Substitutions in a nanobody against a Fusobacterium C-GCAxxG-C-C family protein

The nanobody covered a largely helical surface of a C-GCAxxG-C-C family protein from Fusobacterium sp., where hydrophobic side chains lay among glutamates and short loops. All structures and binding effects described here were computed, and none was measured.

Target sequence: MNVKQEVQEVSVKKVIKDAEDLFGGFYCSEAVVSSIRSNFELDIPEEVIKMASGFPVGIGGAKCLCGAVSGGVLALGIFFGRSTPNDPKVKKLMELTKELHDWFKVANGKNSLCCRVLTREFDMIKAEHKEQCTLFTGLVAGKVAEIIIRELNLKNLDN

Starting nanobody (VHH): QVQLVESGGGLVQPGGSLRLSCVASGFTSDKYEMNWFRQAPGKEREFVAGVFSRSGSTYYADSVKGRFTVSRDDAKNTVYLQMNSLKPEDTGVYYCKRLDSLSLYVLWGQGTQVTVSS

This is the structural model for those sequences.
Amino acid sequence: MNVKQEVQEVSVKKVIKDAEDLFGGFYCSEAVVSSIRSNFELDIPEEVIKMASGFPVGIGGAKCLCGAVSGGVLALGIFFGRSTPNDPKVKKLMELTKELHDWFKVANGKNSLCCRVLTREFDMIKAEHKEQCTLFTGLVAGKVAEIIIRELNLKNLDN
Amino acid sequence: QVQLVESGGGLVQPGGSLRLSCVASGFTSDKYEMNWFRQAPGKEREFVAGVFSRSGSTYYADSVKGRFTVSRDDAKNTVYLQMNSLKPEDTGVYYCKRLDSLSLYVLWGQGTQVTVSS
Repeated sequence: MNVKQEVQEVSVKKVIKDAEDLFGGFYCSEAVVSSIRSNFELDIPEEVIKMASGFPVGIGGAKCLCGAVSGGVLALGIFFGRSTPNDPKVKKLMELTKELHDWFKVANGKNSLCCRVLTREFDMIKAEHKEQCTLFTGLVAGKVAEIIIRELNLKNLDN
Repeated sequence: QVQLVESGGGLVQPGGSLRLSCVASGFTSDKYEMNWFRQAPGKEREFVAGVFSRSGSTYYADSVKGRFTVSRDDAKNTVYLQMNSLKPEDTGVYYCKRLDSLSLYVLWGQGTQVTVSS
């Protein structure tokens, strides 16, 4: 599937805000994909969002890998993935997803992508978990937007 | 530019108290997590306490529960760590850390030294 992308300017802050607002009705992985889809005005079927629905709470509740990051990997795949066997362009996508992966460990300050590690300091209060997931959802959506803007030579409207 | 500055460290006797401050400037988001970490010489940096801005929820390492309290003054963009009943094992450099999505990075302060000795 060739993604039509005509937008030349995107606000990273808006991508972040929209992803945070979508979290709640969507899980983190779905919110990241949905925010990217809408802010880059992608003409792609809503079925892309369905592909994100199994990743929440560390892949269906297994508590590792962070669902926000999984959603980010899917979102990058929309732009840089392959649909033809042996197409070498997947190498670039893997570089970008590794960038996201490594950045998230630093950005969260806990050097992990596992929900089990990311939540271990909480008093088991549900609000703390939800607030952390909201921050991660926005954080990942923003980083994904920055990567896309860089790779496609778009303009960040916040600058 | 974004910045975190810790203050309030010092030398104190066992059983004493100190209040640390972490002043944040240049941030525009009201959705953040702020943490305190500490590092004793020759040891890894360890989590001490944290707060989430929206819920106001605070949480603590087991080693400091009941002795340390996190509080906030949003008008001053400041998070405090009140440390009571201090022990020699609380000695270390205390760092504040902030995570918010609009910055896209975790930010660490430079640290403030706390020394608990008789």

Numbering runs sequentially along each chain and follows no antibody scheme. At the start, the binder's CDR1 reached target E20, CDR2 covered the region around target F122, E128 and E131, and CDR3 stretched across target I16, W103 and L139. Each design was compared with the reference, the best design up to that point.

1. Y32→V replaced a CDR1 tyrosine that only grazed target E131 and L135. The variant was predicted to perform worse than the reference and could not be placed on the target with confidence. Such light contacts do not explain the loss, although the ring may have supported the loop's shape.

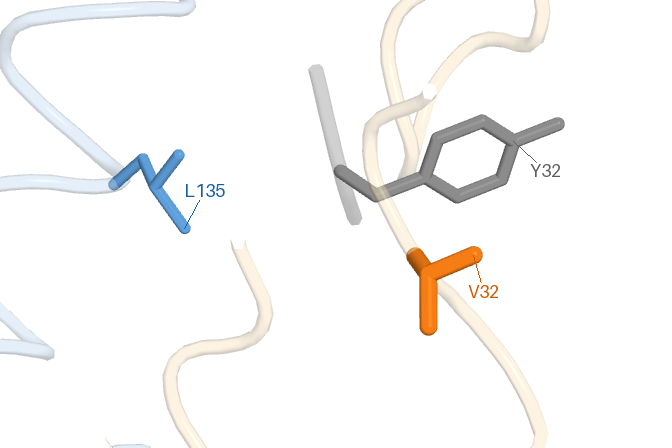
Y32→V near target L135, with the old side chain in gray, the new one in orange and the target's residues in blue. Each close-up shows one of several predicted models, with close polar atoms joined by dashes; the description keeps to bonds found in a majority of the models.

2. L99→T changed a CDR3 leucine that rested against target N108, F136 and L139. The predicted binding outlook was negative, and no reliable pose emerged. Threonine is shorter and more polar, and probably covered this hydrophobic patch less well.

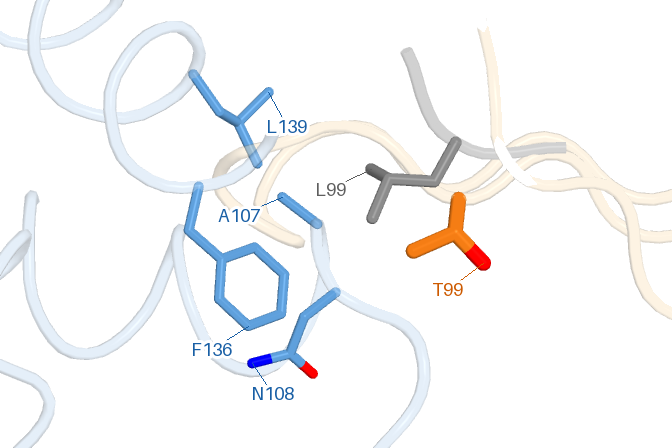
L99→T laid onto the earlier design's pose, with target A107, N108, F136 and L139.

3. E33→D + S55→T + S103→T + V106→A touched all three CDRs. Binder E33 lay loosely by target K110 and L135, S55 hydrogen-bonded to target E131, S103 had no steady contact, and V106 leaned on target A107 and G109. Together the substitutions lowered predicted affinity. The binding mode was uncertain, and no single change could be blamed.

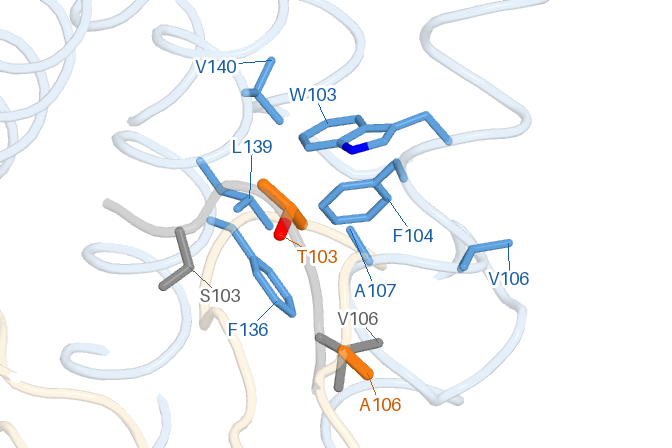
V106→A and S103→T laid onto the earlier design's pose, with target residues including W103, A107, F136 and L139.

4. F52→Y + Y59→F + D100→E + L104→S came next. In CDR2, F52 lay against target F122, E128, E131, Q132 and L135, and Y59 against target E121, F122 and E128. In CDR3, D100 skimmed target L135 and L139, while L104 was nestled among target I16, W103, L139, G142 and E146. With these applied, binding was expected to weaken, and the model gave no dependable pose. Losing the leucine's bulk or adding a hydroxyl to the enclosed F52 ring could each have contributed.

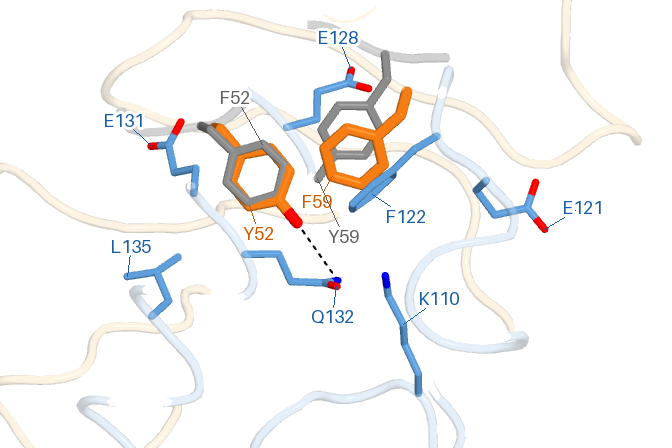
F52→Y and Y59→F, with target residues including E121, F122, E128 and L135.

5. K31→R exchanged a CDR1 lysine that formed a salt bridge with target E20. Against the target, this variant was predicted to perform far better, and it became the reference. Arginine kept the bridge and also lay against target T134 and L135. Binder S55 settled against target E131, while binder R54 lost its hold there. The longer side chain and flat guanidinium group probably allowed charge pairing and packing at once.

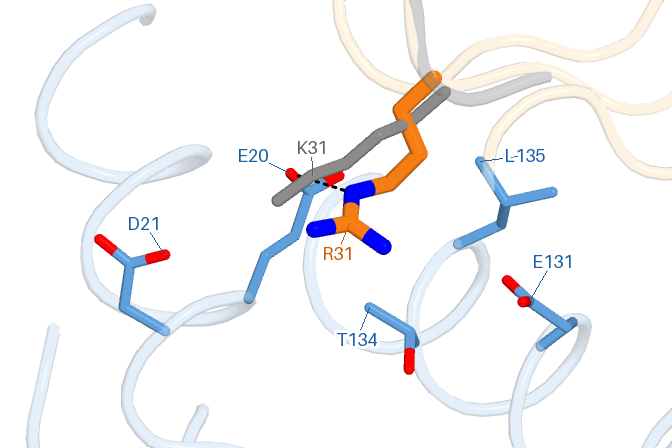
K31→R, with target E20, D21, E131, T134 and L135.

6. Y105→R replaced a CDR3 tyrosine that sat against target W103 and V106. The computed outlook for binding was positive, and the substitution was carried forward. The arginine only brushed target A107 and L139, so its direct contacts did not account for the gain.

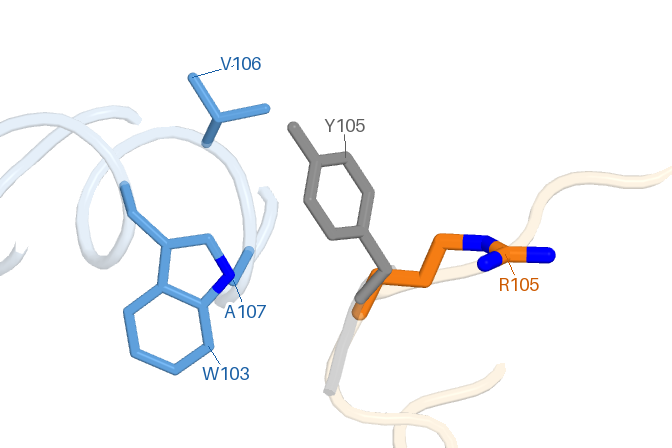
Y105→R, with target W103, V106 and A107.

7. L102→R put a charge in place of a CDR3 leucine that touched target K13 and I16. It lowered predicted affinity sharply. Arginine formed a salt bridge with target E20, and binder K97 gained hydrogen bonds to the target backbone at A107 and N108. However, binder F52 lost contact with target L135, Y59 with target E128, and S101 with target G138. In this setting, the new bridge apparently came at the cost of packing elsewhere.

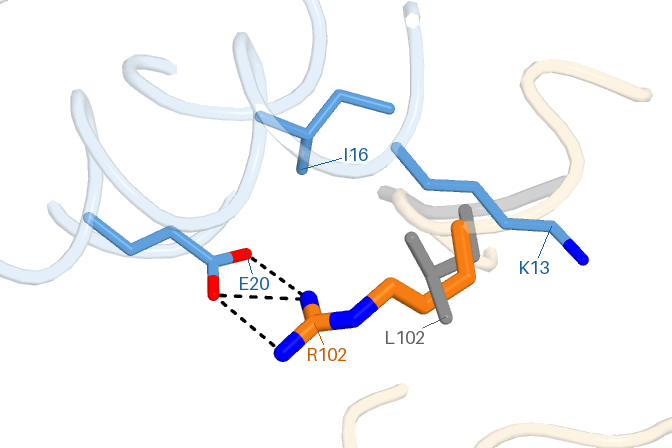
L102→R, with target K13, I16 and E20.

8. R31→K + R54→I + S55→M + L99→I again spanned the CDRs. In the current reference, R31 bridged target E20 and E131 and lay on target T134 and L135. Binder R54 scarcely reached target E131, S55 hydrogen-bonded to it, and L99 covered target F136 and L139. Binding was expected to weaken greatly, and no trustworthy pose was found. Reversing the favorable change of design 5 probably contributed, as may the loss of the serine hydroxyl.

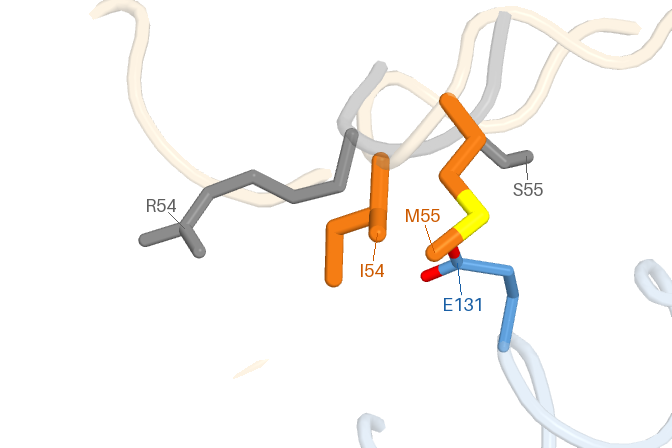
S55→M and R54→I laid onto the earlier design's pose, with target E131.

9. L102→I swapped the leucine against target K13 and I16 for its isomer. The variant was predicted to perform far worse than the reference. Isoleucine retained target K13 but not I16, and binder V106 lost its backbone hydrogen bond with target A107 and its contact with target G109. Branching next to the backbone may have shifted the CDR3 loop.

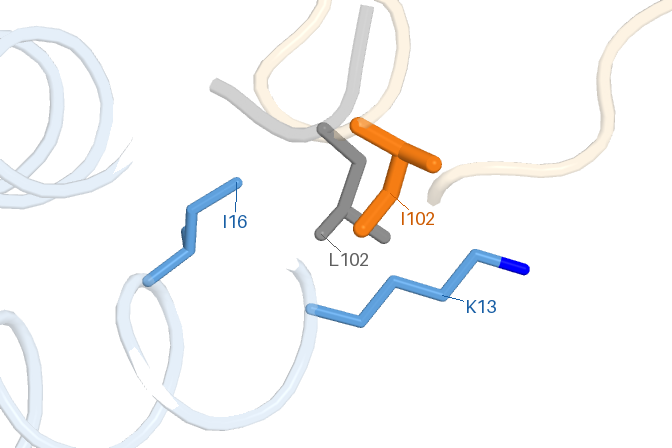
L102→I, with target K13 and I16.

10. R31→Y + E33→L + M34→N + D100→E centered on CDR1. Binder R31 paired with target E20 and E131, E33 lightly touched target K110, F122, Q132 and L135, M34 had no steady contact, and D100 grazed target L135. The predicted binding outlook was strongly negative. Tyrosine lay on target E20, T134 and L135 and hydrogen-bonded to the backbone of target E131, while the other new residues touched little or nothing. Binder R54 picked up a salt bridge with target E20, but CDR2 lost packing. Removing the charge at position 31 was a plausible cause, though it was not isolated.

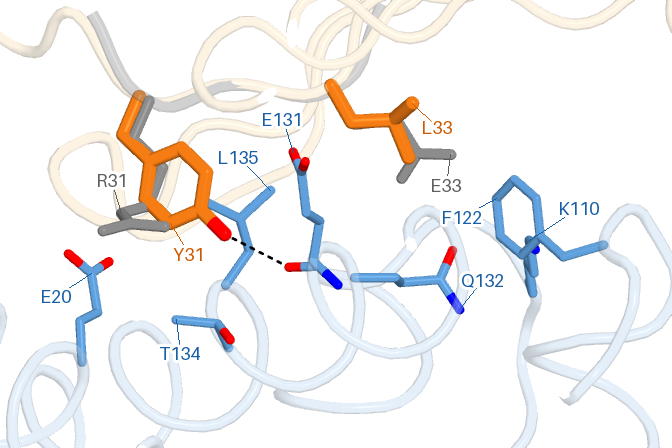
R31→Y and E33→L, with target residues including E20, K110, E131 and L135.

11. L104→A shortened the CDR3 leucine that lay against target I16, L139, G142 and E146 and made a backbone hydrogen bond to target W103. This lowered predicted affinity. Alanine had only glancing contact with target W103, A107 and L139, suggesting that a larger nonpolar side chain was needed to fill the site.

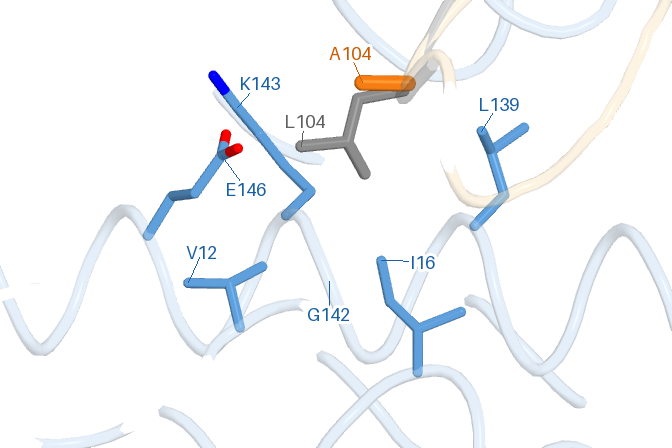
L104→A, with target residues including I16, L139, G142 and E146.

12. S101→N enlarged a CDR3 serine that hydrogen-bonded to target E20 and sat against target G138 and L139. With it applied, binding was expected to weaken markedly. Asparagine still bonded to target E20 but lay against target I16 instead. Despite some new contacts, binder L102 lost target I16, R31 lost target T134, and F52 lost target L135. The space beside the target's glycine probably suited only a small residue.

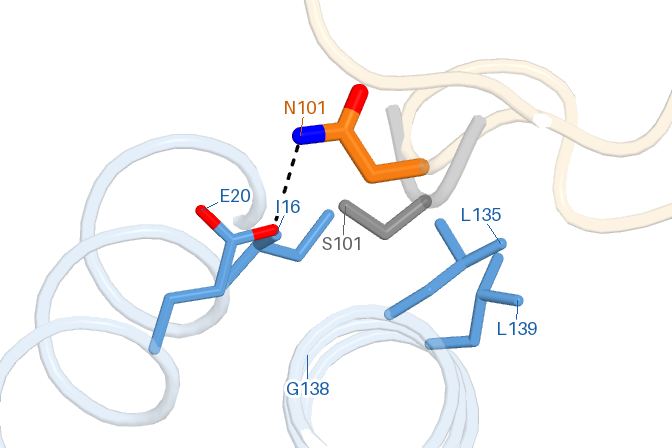
S101→N, with target I16, E20, L135, G138 and L139.

13. R31→Y + E33→G + S55→T + V106→A altered the arginine bridging target E20 and E131, the glutamate loosely near target K110, the serine bonded to target E131, and the valine against target A107 and G109. The variant was predicted to perform far worse, and its placement was unreliable. It shared substitutions with designs 3 and 10, but their separate effects remained unresolved.

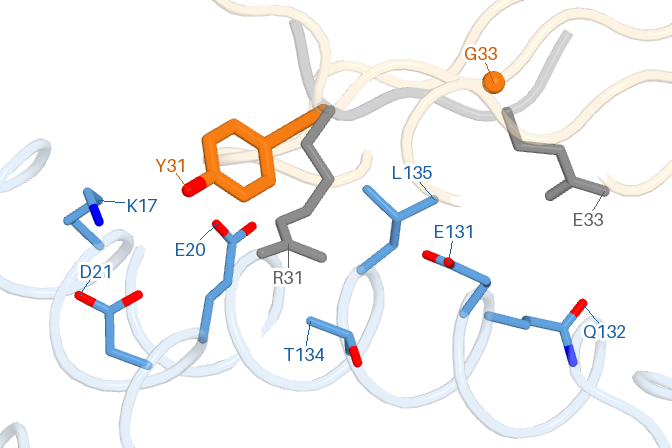
R31→Y and E33→G laid onto the earlier design's pose, with target residues including E20, E131, T134 and L135.

14. Y59→I removed the CDR2 ring that lay across target E121, F122 and E128. The computed binding outlook was strongly negative. Isoleucine kept target F122 and E128 but no longer reached E121. Target E131 also lost its salt bridge with binder R31 and a hydrogen bond from binder S55. The ring's length and flat face probably helped to position the binder.

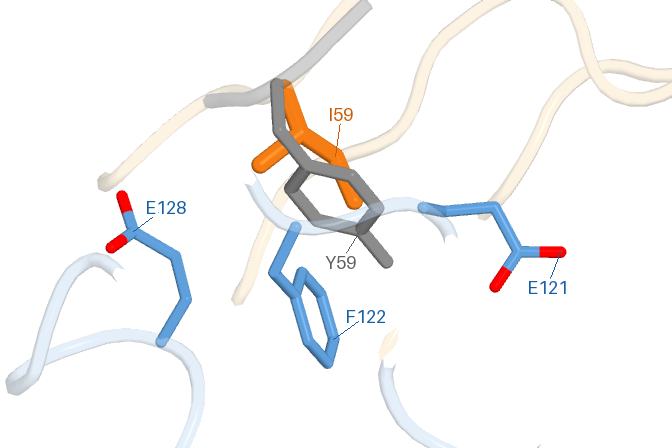
Y59→I, with target E121, F122 and E128.

15. D100→E + L102→R + S103→L + V106→S lay entirely in CDR3. Binder D100 grazed target L135, L102 touched target K13 and I16, and S103 had no steady contact. Binder V106 rested on target A107 and G109, with a backbone hydrogen bond to A107. The combination raised predicted affinity and became the reference.

Serine kept that bond and added hydrogen bonds to the target backbone at A107, N108 and G109, while the other new residues made little or no contact. Target K110 gained a salt bridge with binder E33 and a hydrogen bond from binder Y59, and binder K97 bonded to the backbone of target N108. These polar contacts offered a likely explanation, but no substitution could be credited alone. L102→R, costly in design 7, now formed no bridge to target E20, so its effect appeared to depend on its neighbors.

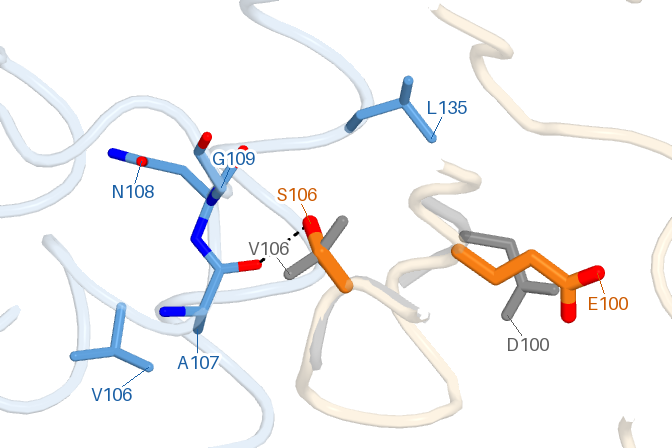
V106→S and D100→E, with target V106, A107, N108, G109 and L135.

16. Y32→I + F52→Y + T58→S + R105→Y included the phenylalanine set among target F122, E128, E131, Q132 and L135. The other positions had only faint contacts: Y32 with target L135, T58 with target D123 and E128, and R105 with target A107 and L139. Binding was expected to weaken greatly, and no convincing pose was obtained. The set reversed design 6, replaced Y32 as design 1 had, and repeated F52→Y from design 4, leaving several possible causes.

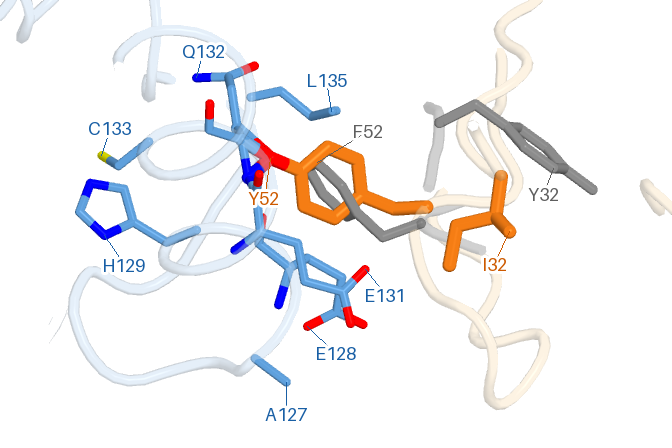
F52→Y and Y32→I, with target residues including E128, E131, Q132 and L135.

17. E33→Y replaced the CDR1 glutamate that now formed a salt bridge with target K110. The variant was predicted to perform far worse than the reference. Tyrosine hydrogen-bonded to target E121 and lay against target F122, but the bridge was gone. Binder Y59 also lost its bond to target K110, and F52 and S55 lost packing against target E128 and E131, respectively. The ring's new contacts apparently could not replace the charge pair.

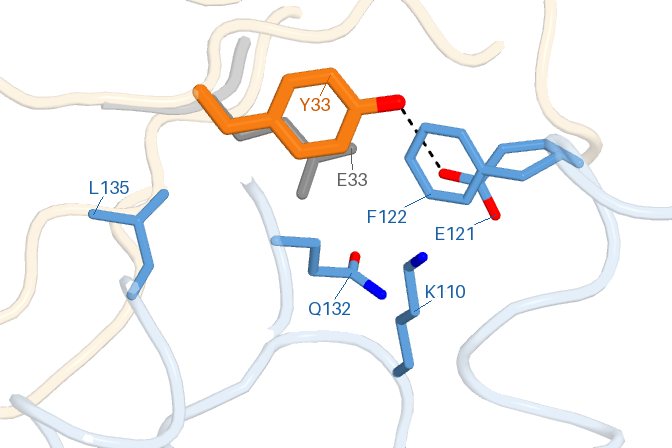
E33→Y, with target K110, E121, F122, Q132 and L135.

The best design overall was design 15, which carried K31→R + D100→E + L102→R + S103→L + Y105→R + V106→S. It was predicted to bind far better than the starting nanobody, and its interface was modelled with confidence.

Final sequence: QVQLVESGGGLVQPGGSLRLSCVASGFTSDRYEMNWFRQAPGKEREFVAGVFSRSGSTYYADSVKGRFTVSRDDAKNTVYLQMNSLKPEDTGVYYCKRLESRLLRSLWGQGTQVTVSS

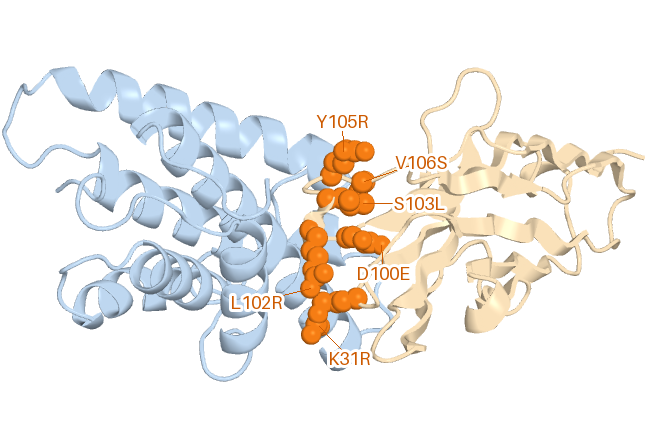
The whole final complex, with the target in pale blue, the binder in pale orange and the side chains that differ from the start as orange spheres.

For this target, the predictions favored nonpolar packing framed by well-placed charges. Binder position 31 was best served by arginine, which paired with target E20 and E131 while covering target T134 and L135, and position 33 by glutamate facing target K110. Binder F52 and Y59 supplied aromatic surface around target F122, and leucines at 99 and 104 covered the patch running from target F136 and L139 to W103 and G142. Serines at binder positions 55, 101 and 106 provided compact hydrogen bonding to target E131, E20 and the A107–G109 backbone, although only S101 was tested alone. In the framework, binder F47, K65 and W108 met target E121, D123 and G109, respectively, and were never varied.

The predictions argued against shrinking binder Y32, Y59, L99 or L104, enlarging S101, or trading the charge of E33 for a ring. Arginine was preferred to tyrosine at 105 for reasons the contacts left unclear, and both lone substitutions of L102 were unfavorable. A new salt bridge or hydrogen bond offered no predicted benefit where the surrounding packing was lost.